# Side-chain replacements in a minibinder against a DUF2344 domain-containing protein

The site on this target, a DUF2344 domain-containing protein from Chthonomonadaceae, mixes a few nonpolar side chains with many charged ones, mostly arginines. A binder must cover the nonpolar groups without stranding charges away from water or a partner. All structures and effects reported here are computed, and none is measured.

Target sequence: MPKFLLIFSKDEPVRWLGHLDILRTFERAIRRAELPIAFSAGFNPREKIVFASALGTGITGGAERAVIELTQTIDPTDLLNRLNVTLPDGLYLHHCEELPPTLEKSALSGYDRGEYEVTLSLSAGITVLHIEQGIATLLNSDAVLIEREKEGKSKTVDIRPNLFALSLVEESVTETRATIRMRVGQGENGTAKPGEVVTALAQHLPGEKVTLRRSHRVRPIQRDVENARSLSAASEPISEELQV

Starting binder sequence: GMTPREREELEDFERNLKKFEELEERIKRNYSSDDLFALEDEVEKLRAILLMIRLAAEALGDEEAARIYREFKEKYEKVKRRFDEIVEERKAAQ

Backbone model:
């Protein structure tokens, strides 16, 4: 049965929905659009929709990926338009394409990294140089230790292996704000959460107050494609086409 | 009838309403911009939960579910007004 890649944004109105809430919202939108969705087998059939990577509560996303399976072929533009009518404010499809059978597995597999932009609130007196030095310190460290809480117990975790890039967004620094960009691991080989990176960075900044205001996943990153394209993509800005 | 999942959504709303009220009281005693940001976050969380309650009510299509949605919508609207008043008071004080 035909499968379709959906590229969508999760924006401010739905920022606090978790992954399962987003899944349920898509399922309900698909049903309301009367799309010929395929269902899983068994006693509790579910709409066949799979996401490349979960996007957590409080995080917006610009180019999230999902694949749906239909019982018949539909024009991708018609599919996109019908879903956009039934999705709530804050979820928007900006791309839809039919997947040839040879690409069905790769469309979702290996998305175990993410590129994020995070906006910080800063104590007064924190300068561009302070932030750049803090970033350099983290990137030059052999380990970056943070505390994680699991089942009521605190555990020390090293997130350095999953911190692939960290930089200050040029000209973003004000007396009270800054935006940093990061590329982090988020798959089976470990995770570095954007908030944890911010916590670690804050330990190398003057003042007591650095808080995460917004976290935005610009895009999930496919491991194999990243290795082939990452050198080129690291020098290029994000395409405006993916932001619609 | 209401499923366990739907019951959890209503409970989540009530928990976040309590968090809003705690932050509201804290701001009235001793203002901080961090608390105002946290208060705004709670308003936005309540809006998100209300969306899930609405979608569930639309899926069920019965009058009981519609009545529950309208009840929680009214609660949210009161919270939004209280938040907006705090923002306006701070603008006037600054």
């Amino acid at each position: 049965m035909p499968k379709f890649l959906l590229i969508f944004s999760k924006d401010e109105p739905v920022r606090w929905l978790g992954h399962l809430d987003i899944l349920r919202t898509f399922e309900r939108a698909i049903r309301r659009a009367e799309l010929p969705i395929a269902f899983s087998a068994g006693f509790n059939p579910r709409e066949k929709i799979v996401f490349a990577s979960a996007l957590g509560t409080g995080i917006t996303g610009g180019a999230e990926r999902a694949v749906i399976e239909l019982t018949q072929t539909i024009d991708p533009t018609d599919l996109l338009n019908r879903l956009n009518v039934t999705l709530p404010d804050g979820l928007y499809l900006h791309h839809c394409e039919e997947l040839p059978p040879t690409l069905e597995k790769s469309a979702l597999s290996g998305y175990d990294r993410g590129e994020y932009e995070v906006t910080l609130s800063l104590s007064a007196g924190i300068t561009v140089l302070h932030i750049e030095q803090g970033i350099a310190t983290l990137l030059n460290s052999d380990a970056v230790l943070i505390e994680r809480e699991k089942e009521g117990k605190s555990k020390t975790v090293d997130i350095r292996p999953n911190l692939f890039a960290l930089s200050l967004v040029e000209e973003s620094v004000t007396e009270t704000r800054a935006t940093i960009r990061m590329r982090v691991g988020q798959g089976e080989n470990g995770t570095a959460k954007p908030g944890e990176v911010v916590t670690a960075l804050a330990q190398h900044l003057p003042g007591e107050k650095v808080t995460l205001r917004r976290s935005h996943r610009v895009r999930p990153i496919q491991r194999d494609v990243e290795n082939a394209r990452s050198l080129s993509a690291a020098s290029e800005p994000i395409s405006e086409e993916l932001q619609v | 009838g209401m499923t366990p999942r739907e019951r959890e959504e209503l409970e989540d709303f009530e928990r976040n309403l309590k968090k809003f009220e705690e932050l509201e009281e804290r701001i009235k005693r001793n203002y901080s911009s961090d608390d105002l940001f946290a208060l705004e976050d709670e308003v936005e969380k309540l809006r998100a939960i209300l969306l899930m309650i609405r979608l569930a009510a639309e899926a069920l299509g019965d009058e009981e579910a519609a009545r529950i949605y309208r009840e929680f919508k009214e609660k949210y609207e009161k919270v939004k007004r209280r938040f907006d008043e705090i923002v306006e008071e701070r603008k006037a004080a600054q």

The 94-residue starting binder faces the target mainly through helix 2, with support from helix 1, and is the first lead. Every replacement is in the binder, and each mutant is made from and compared with the current lead.

1. Asparagine 16 to lysine alters a helix 1 residue with no steady target contact. The replacement likely makes the binder looser than the current lead and is dropped. Lysine finds no partner either, so contacts do not explain the loss, although added positive charge may suit an arginine-rich site poorly.

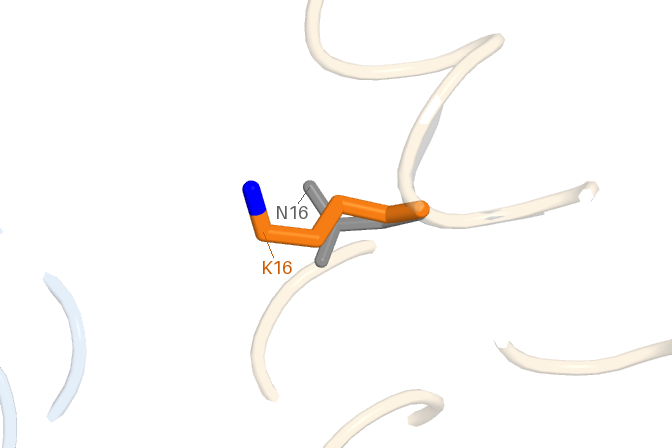
Asparagine 16 to lysine, with the old side chain gray and the new one orange; target residues, blue in these close-ups, are too distant to appear. Here and below, any dashes link polar atoms that lie close in one sampled model; the description keeps to bonds found in a majority of the models.

2. Glutamate 44 to phenylalanine is paired with methionine 52 to tyrosine, both in helix 2. Glu44 forms a salt bridge with target Arg15 near target Glu12, while Met52 rests against target Leu17, Asp21 and Arg24. The pair produces much looser predicted binding and is dropped. The complex cannot be modelled with confidence, so the lost charge and the added bulk both remain possible causes.

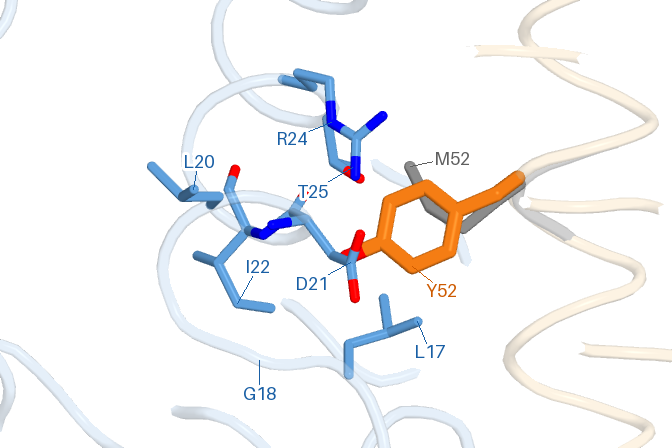
Methionine 52 to tyrosine, laid onto the earlier design's pose, near target Leu17, Asp21 and Arg24.

3. Phenylalanine 37 to glutamate accompanies methionine 52 to arginine. Phe37 lies against target Arg213, and Met52 against target Leu17, Asp21 and Arg24. The prediction flags an affinity loss, and the lead stands. Glu37 bridges to target Arg177 and Arg213, and Arg52 to target Asp21, but position 52 leaves target Leu17 and binder Leu51 leaves target Pro88. The new ion pairs apparently do not repay the lost nonpolar packing.

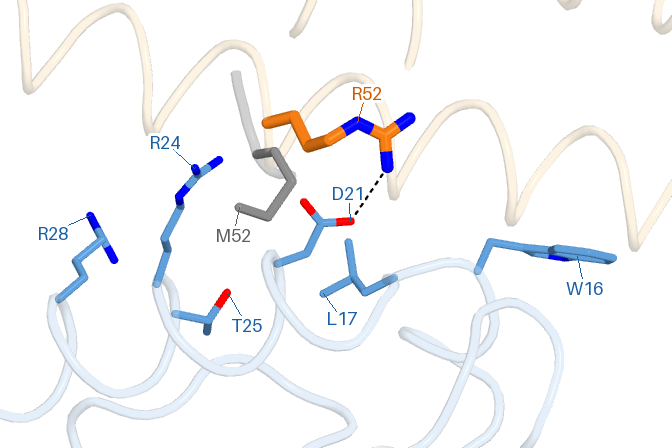
Methionine 52 to arginine, with target Leu17, Asp21, Arg24 and Arg28.

4. Aspartate 34 to glutamate lengthens a loop residue that touches and pairs with target Lys209. With this change, the binder is expected to bind about as before, so Asp34 stays. Glutamate keeps the salt bridge, and binder Asp41 gains one with target Arg213. Either acid seems adequate here.

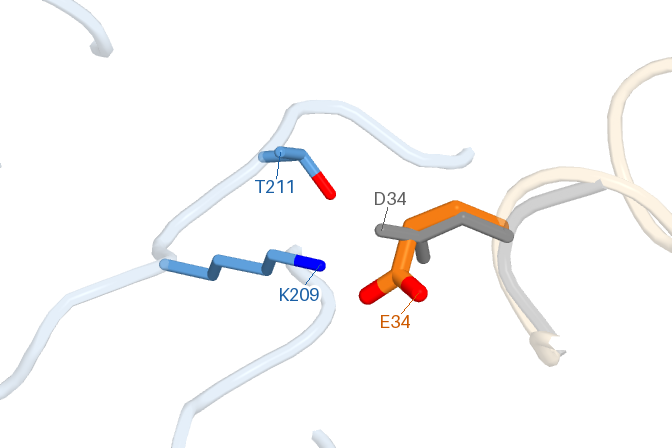
Aspartate 34 to glutamate, with target Lys209 and Thr211.

5. Glutamate 44 to lysine is combined with leucine 55 to aspartate. Glu44 pairs with target Arg15, and Leu55 contacts target Thr25. Together they likely make the binder far looser, and neither is kept. Lys44 pairs with target Glu12 but sits near target Arg15 and Arg214, while Asp55 trades its packing for a bridge to target Arg32. Repulsion at position 44 and lost nonpolar contact could each contribute.

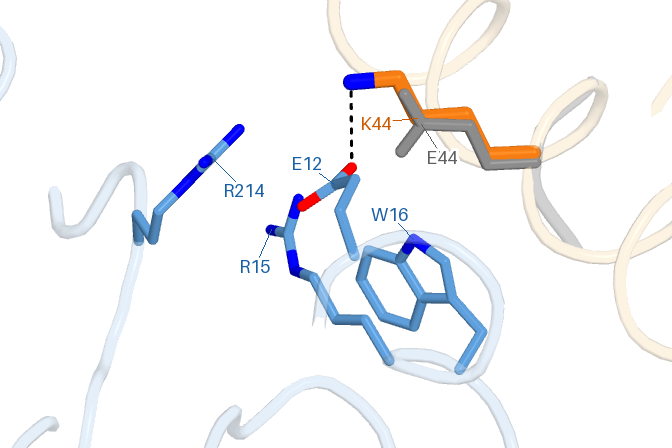
Glutamate 44 to lysine, with target Glu12, Arg15, Trp16 and Arg214.

6. Aspartate 41 to glycine comes with alanine 56 to leucine. Asp41 pairs with target Arg15 and touches target Trp16, whereas Ala56 only grazes target Arg28. The mutant gives much looser predicted binding and is dropped. No reliable pose emerges. Glycine removes a salt bridge and tends to destabilize helices, but its effect cannot be separated from leucine's.

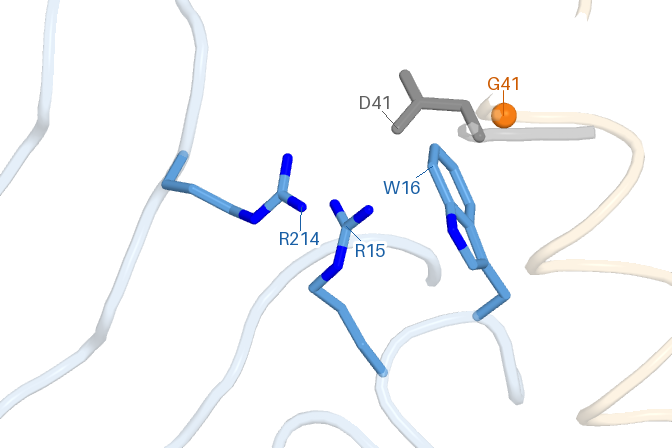
Aspartate 41 to glycine, with target Arg15, Trp16 and Arg214.

7. Aspartate 34 to tryptophan and methionine 52 to tryptophan replace the partner of target Lys209 and a residue covering target Leu17, Asp21 and Arg24. An affinity loss is predicted, and the lead is unchanged. Trp34 makes no steady contact. Trp52 meets target Asp21, Arg24 and Arg28, but both it and binder Ala48 lose target Leu17. Uncovering that leucine may matter, as may the missing salt bridge.

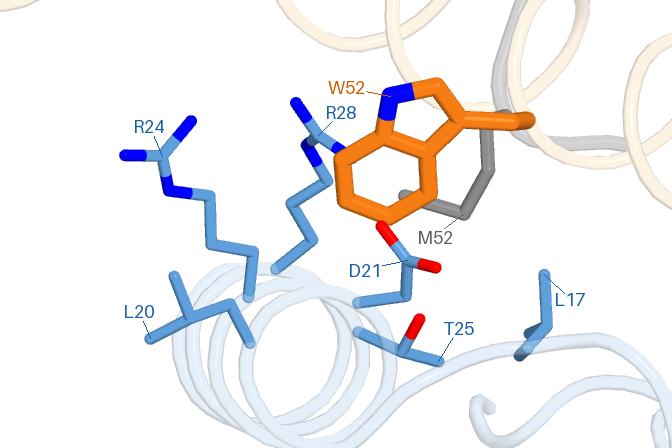
Methionine 52 to tryptophan, with target Leu17, Asp21, Arg24 and Arg28.

8. Alanine 48 to glycine is paired with leucine 51 to phenylalanine. Ala48 sits against target Trp16 and Leu17, and Leu51 against target Pro88. The resulting binder is predicted to bind far more loosely and is set aside. Phe51 reaches target Leu17, Thr25 and Pro88, while Gly48 only brushes target Leu17. The broader aromatic contact may fail to offset a cavity and a weakened helix, or may itself fit poorly.

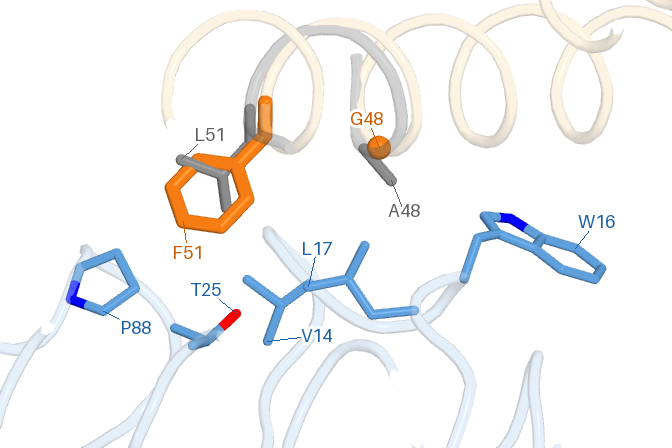
Leucine 51 to phenylalanine and alanine 48 to glycine, with target Trp16, Leu17, Thr25 and Pro88.

9. Glutamate 44 to valine removes a salt bridge to target Arg15 and a close approach to target Glu12. This single replacement likely makes the binder looser and is dropped. Valine lies against target Trp16, and binder Asp41 picks up target Arg214. All three replacements at position 44 remove the acid and fare worse, suggesting that its attraction to arginine outweighs repulsion from target Glu12.

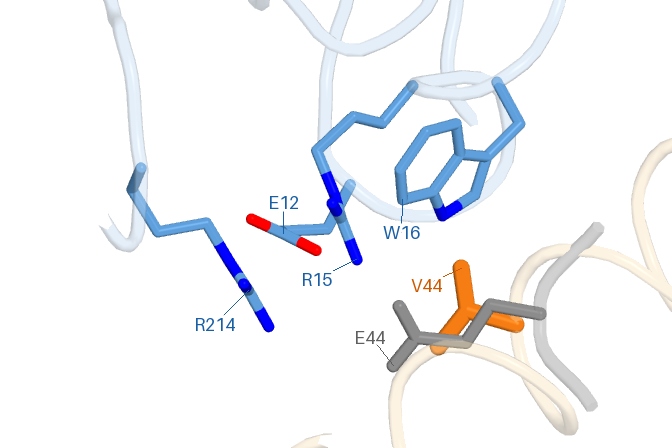
Glutamate 44 to valine, with target Glu12, Arg15, Trp16 and Arg214.

10. Lysine 45 to arginine accompanies glutamate 58 to aspartate. Lys45 lies against target Trp16, and Glu58 lightly touches target Arg32. The pair produces much looser predicted binding and is not kept. Arg45 still meets the tryptophan, Asp58 has no steady contact, and the backbone of binder Met52 gains a hydrogen bond to target Arg28. These small shifts do not explain so large a loss.

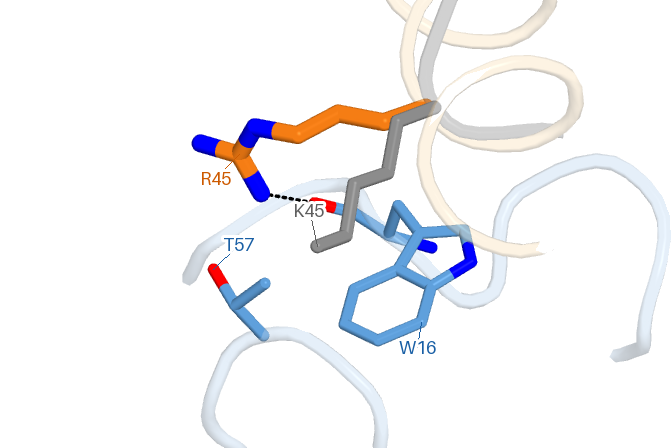
Lysine 45 to arginine, with target Trp16 and Thr57.

11. Lysine 78 to alanine and glutamate 88 to alanine alter helix 3 residues that have no steady target contact. The prediction flags an affinity gain, and this mutant becomes the current lead. Neither alanine engages the target, so any benefit is presumably indirect, perhaps through alanine's preference for helices. Neither replacement can be credited alone.

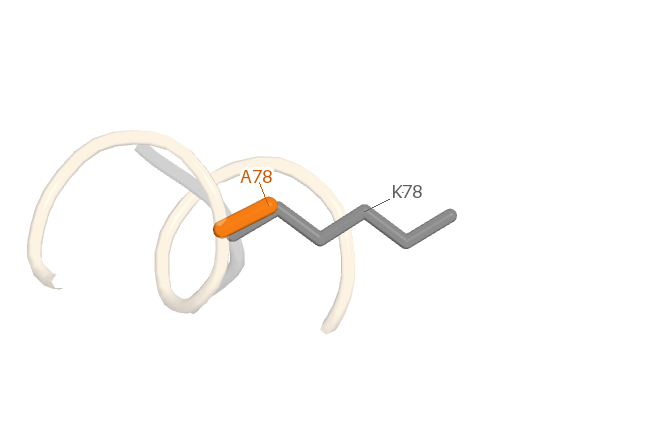
Lysine 78 to alanine, with no target residue near enough to draw.

12. Lysine 45 to methionine changes a side chain resting on target Trp16. With methionine, the binder is predicted to bind more tightly, and this becomes the current lead. Met45 keeps the contact, while binder Arg5 shifts from target Arg24 toward target Arg31 and Arg46. Methionine probably suits the indole ring by offering a flexible nonpolar chain without a positive charge.

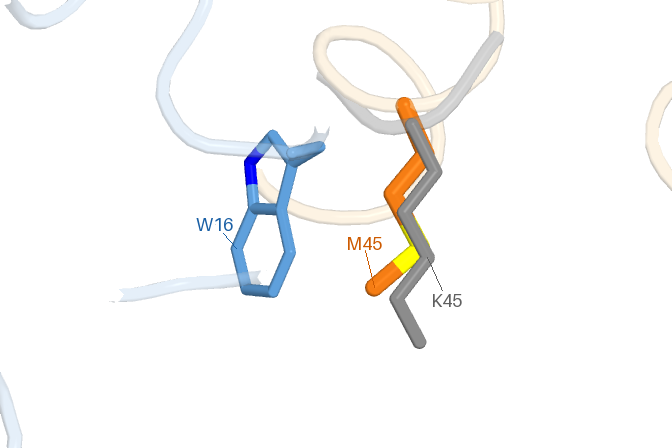
Lysine 45 to methionine, with target Trp16.

13. Methionine 45 to phenylalanine again varies the partner of target Trp16. It likely makes the binder far looser than the current lead, so Met45 stays. Phenylalanine also contacts the tryptophan, but binder Arg5 returns toward target Arg24. Nonpolar character alone seems insufficient, and a rigid ring may fit less well than a flexible chain.

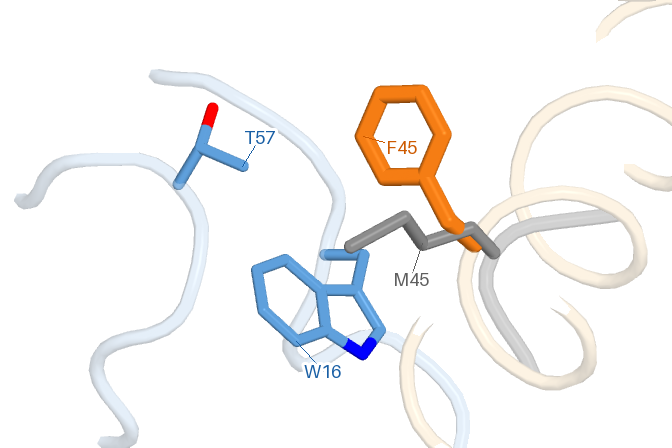
Methionine 45 to phenylalanine, with target Trp16 and Thr57.

14. Alanine 65 to proline affects a helix 3 residue that has no steady target contact. It produces roughly equivalent predicted binding and is not adopted. Proline makes no contact either, and is probably tolerated because it falls near the start of the helix.

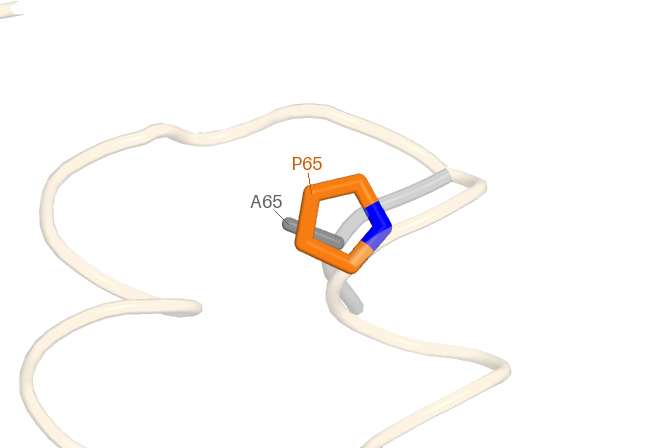
Alanine 65 to proline, with no target residue near enough to draw.

15. Asparagine 16 to lysine returns, now with phenylalanine 83 to tyrosine in helix 3. Neither original residue steadily touches the target. A large affinity loss is predicted, and the lead stands. The new residues also lack contacts, though binder Arg5 and Glu9 shift toward target Arg24. The cause is unclear, but the direction agrees with the earlier Lys16 mutant.

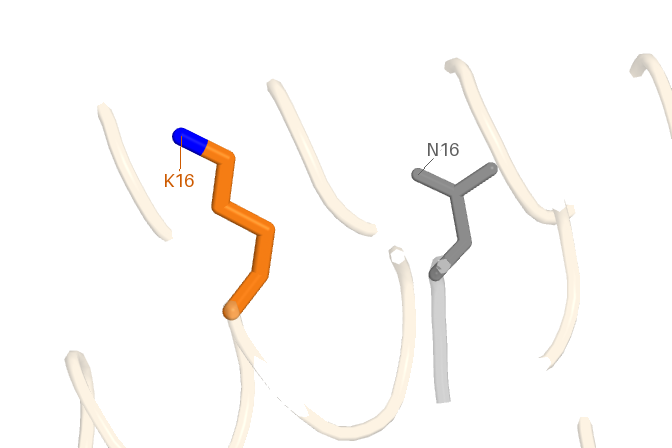
Asparagine 16 to lysine, with the old binder laid onto the new pose and no target residue near enough to draw.

16. Alanine 48 to methionine enlarges a residue that sits against target Leu17. The binder is then expected to bind far more loosely, so Ala48 stays. The model yields no trustworthy pose. Together with the Gly48 mutant, this suggests a space that suits a methyl group and little more.

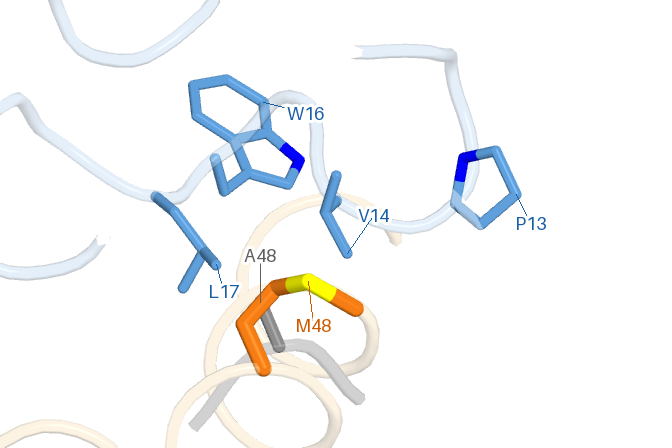
Alanine 48 to methionine, with target Pro13, Val14, Trp16 and Leu17.

17. Aspartate 12 to glutamate is combined with alanine 56 to tryptophan. In the current lead, binder Asp12 bridges to target Arg24 and Arg28, and Ala56 grazes target Arg28. The pair likely makes the binder neither tighter nor looser and is not adopted. Binder Glu12 has no steady contact, and binder Glu9 loses its bridge to target Arg28, but Trp56 lies against target Arg24. The new packing may offset the lost ion pairs.

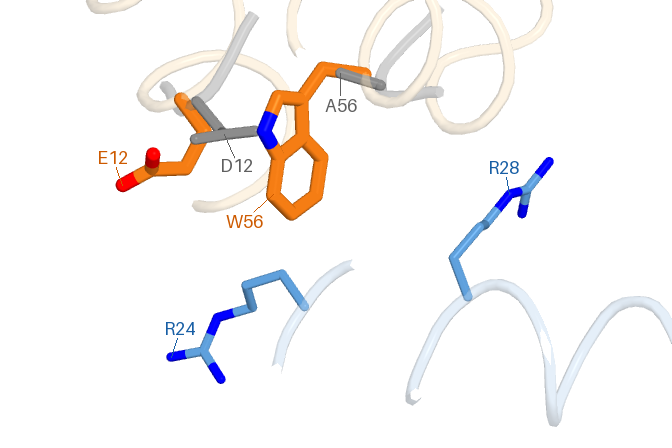
Aspartate 12 to glutamate and alanine 56 to tryptophan, with target Arg24 and Arg28.

18. Phenylalanine 37 to tryptophan enlarges the ring against target Arg213. It produces about equivalent predicted binding, and Phe37 stays. Tryptophan keeps the same contact, suggesting that either ring can serve beside this arginine.

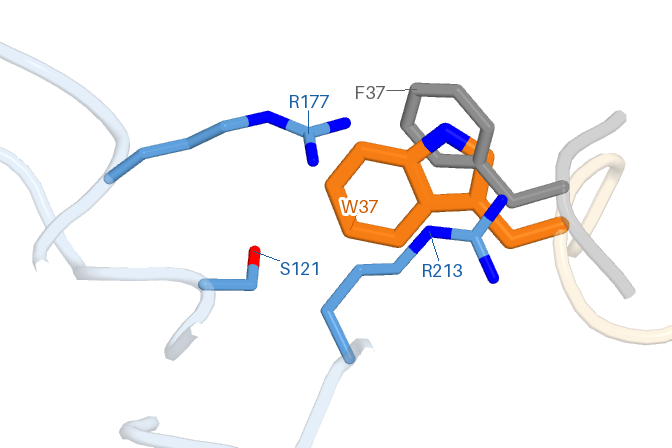
Phenylalanine 37 to tryptophan, with target Ser121, Arg177 and Arg213.

The best design is mutant 12, which carries lysine 45 to methionine, lysine 78 to alanine and glutamate 88 to alanine. Its interface is modelled with confidence, and its predicted binding is far tighter than that of the starting binder.

Final binder sequence: GMTPREREELEDFERNLKKFEELEERIKRNYSSDDLFALEDEVEMLRAILLMIRLAAEALGDEEAARIYREFKEKYEAVKRRFDEIVAERKAAQ

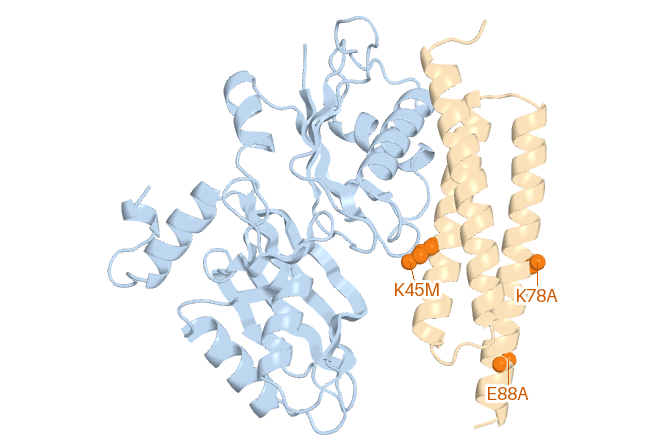
The final complex, with the target pale blue, the binder pale orange and side chains that differ from the start as orange spheres.

For this target, the predictions favor a closely fitted nonpolar stripe along binder helix 2. Flexible Met45 meets target Trp16, small Ala48 meets target Leu17, Leu51 meets target Pro88, Met52 meets target Leu17 and Asp21, and Leu55 meets target Thr25 and Arg28. Single replacements support the choices at positions 45 and 48, while the others rest on paired changes. At position 37, phenylalanine or tryptophan serves against target Arg213.

Around that stripe, the predictions favor acids facing the target's arginines, most clearly at position 44. In the final model, binder Asp41 and Glu44 pair with target Arg214, and Glu58 with target Arg32. Binder Glu8, Glu9 and Asp12 together engage target Arg24, Arg28, Arg31 and Arg46. Away from the interface, alanines at positions 78 and 88 are favored as a pair.

The predictions disfavor phenylalanine at position 45, methionine at 48, lysine at 16 and loss of the acid at 44. Mutants that put glycine in helix 2, place rings at position 52 or exchange its nonpolar contacts for salt bridges also fare worse, although each carries more than one replacement.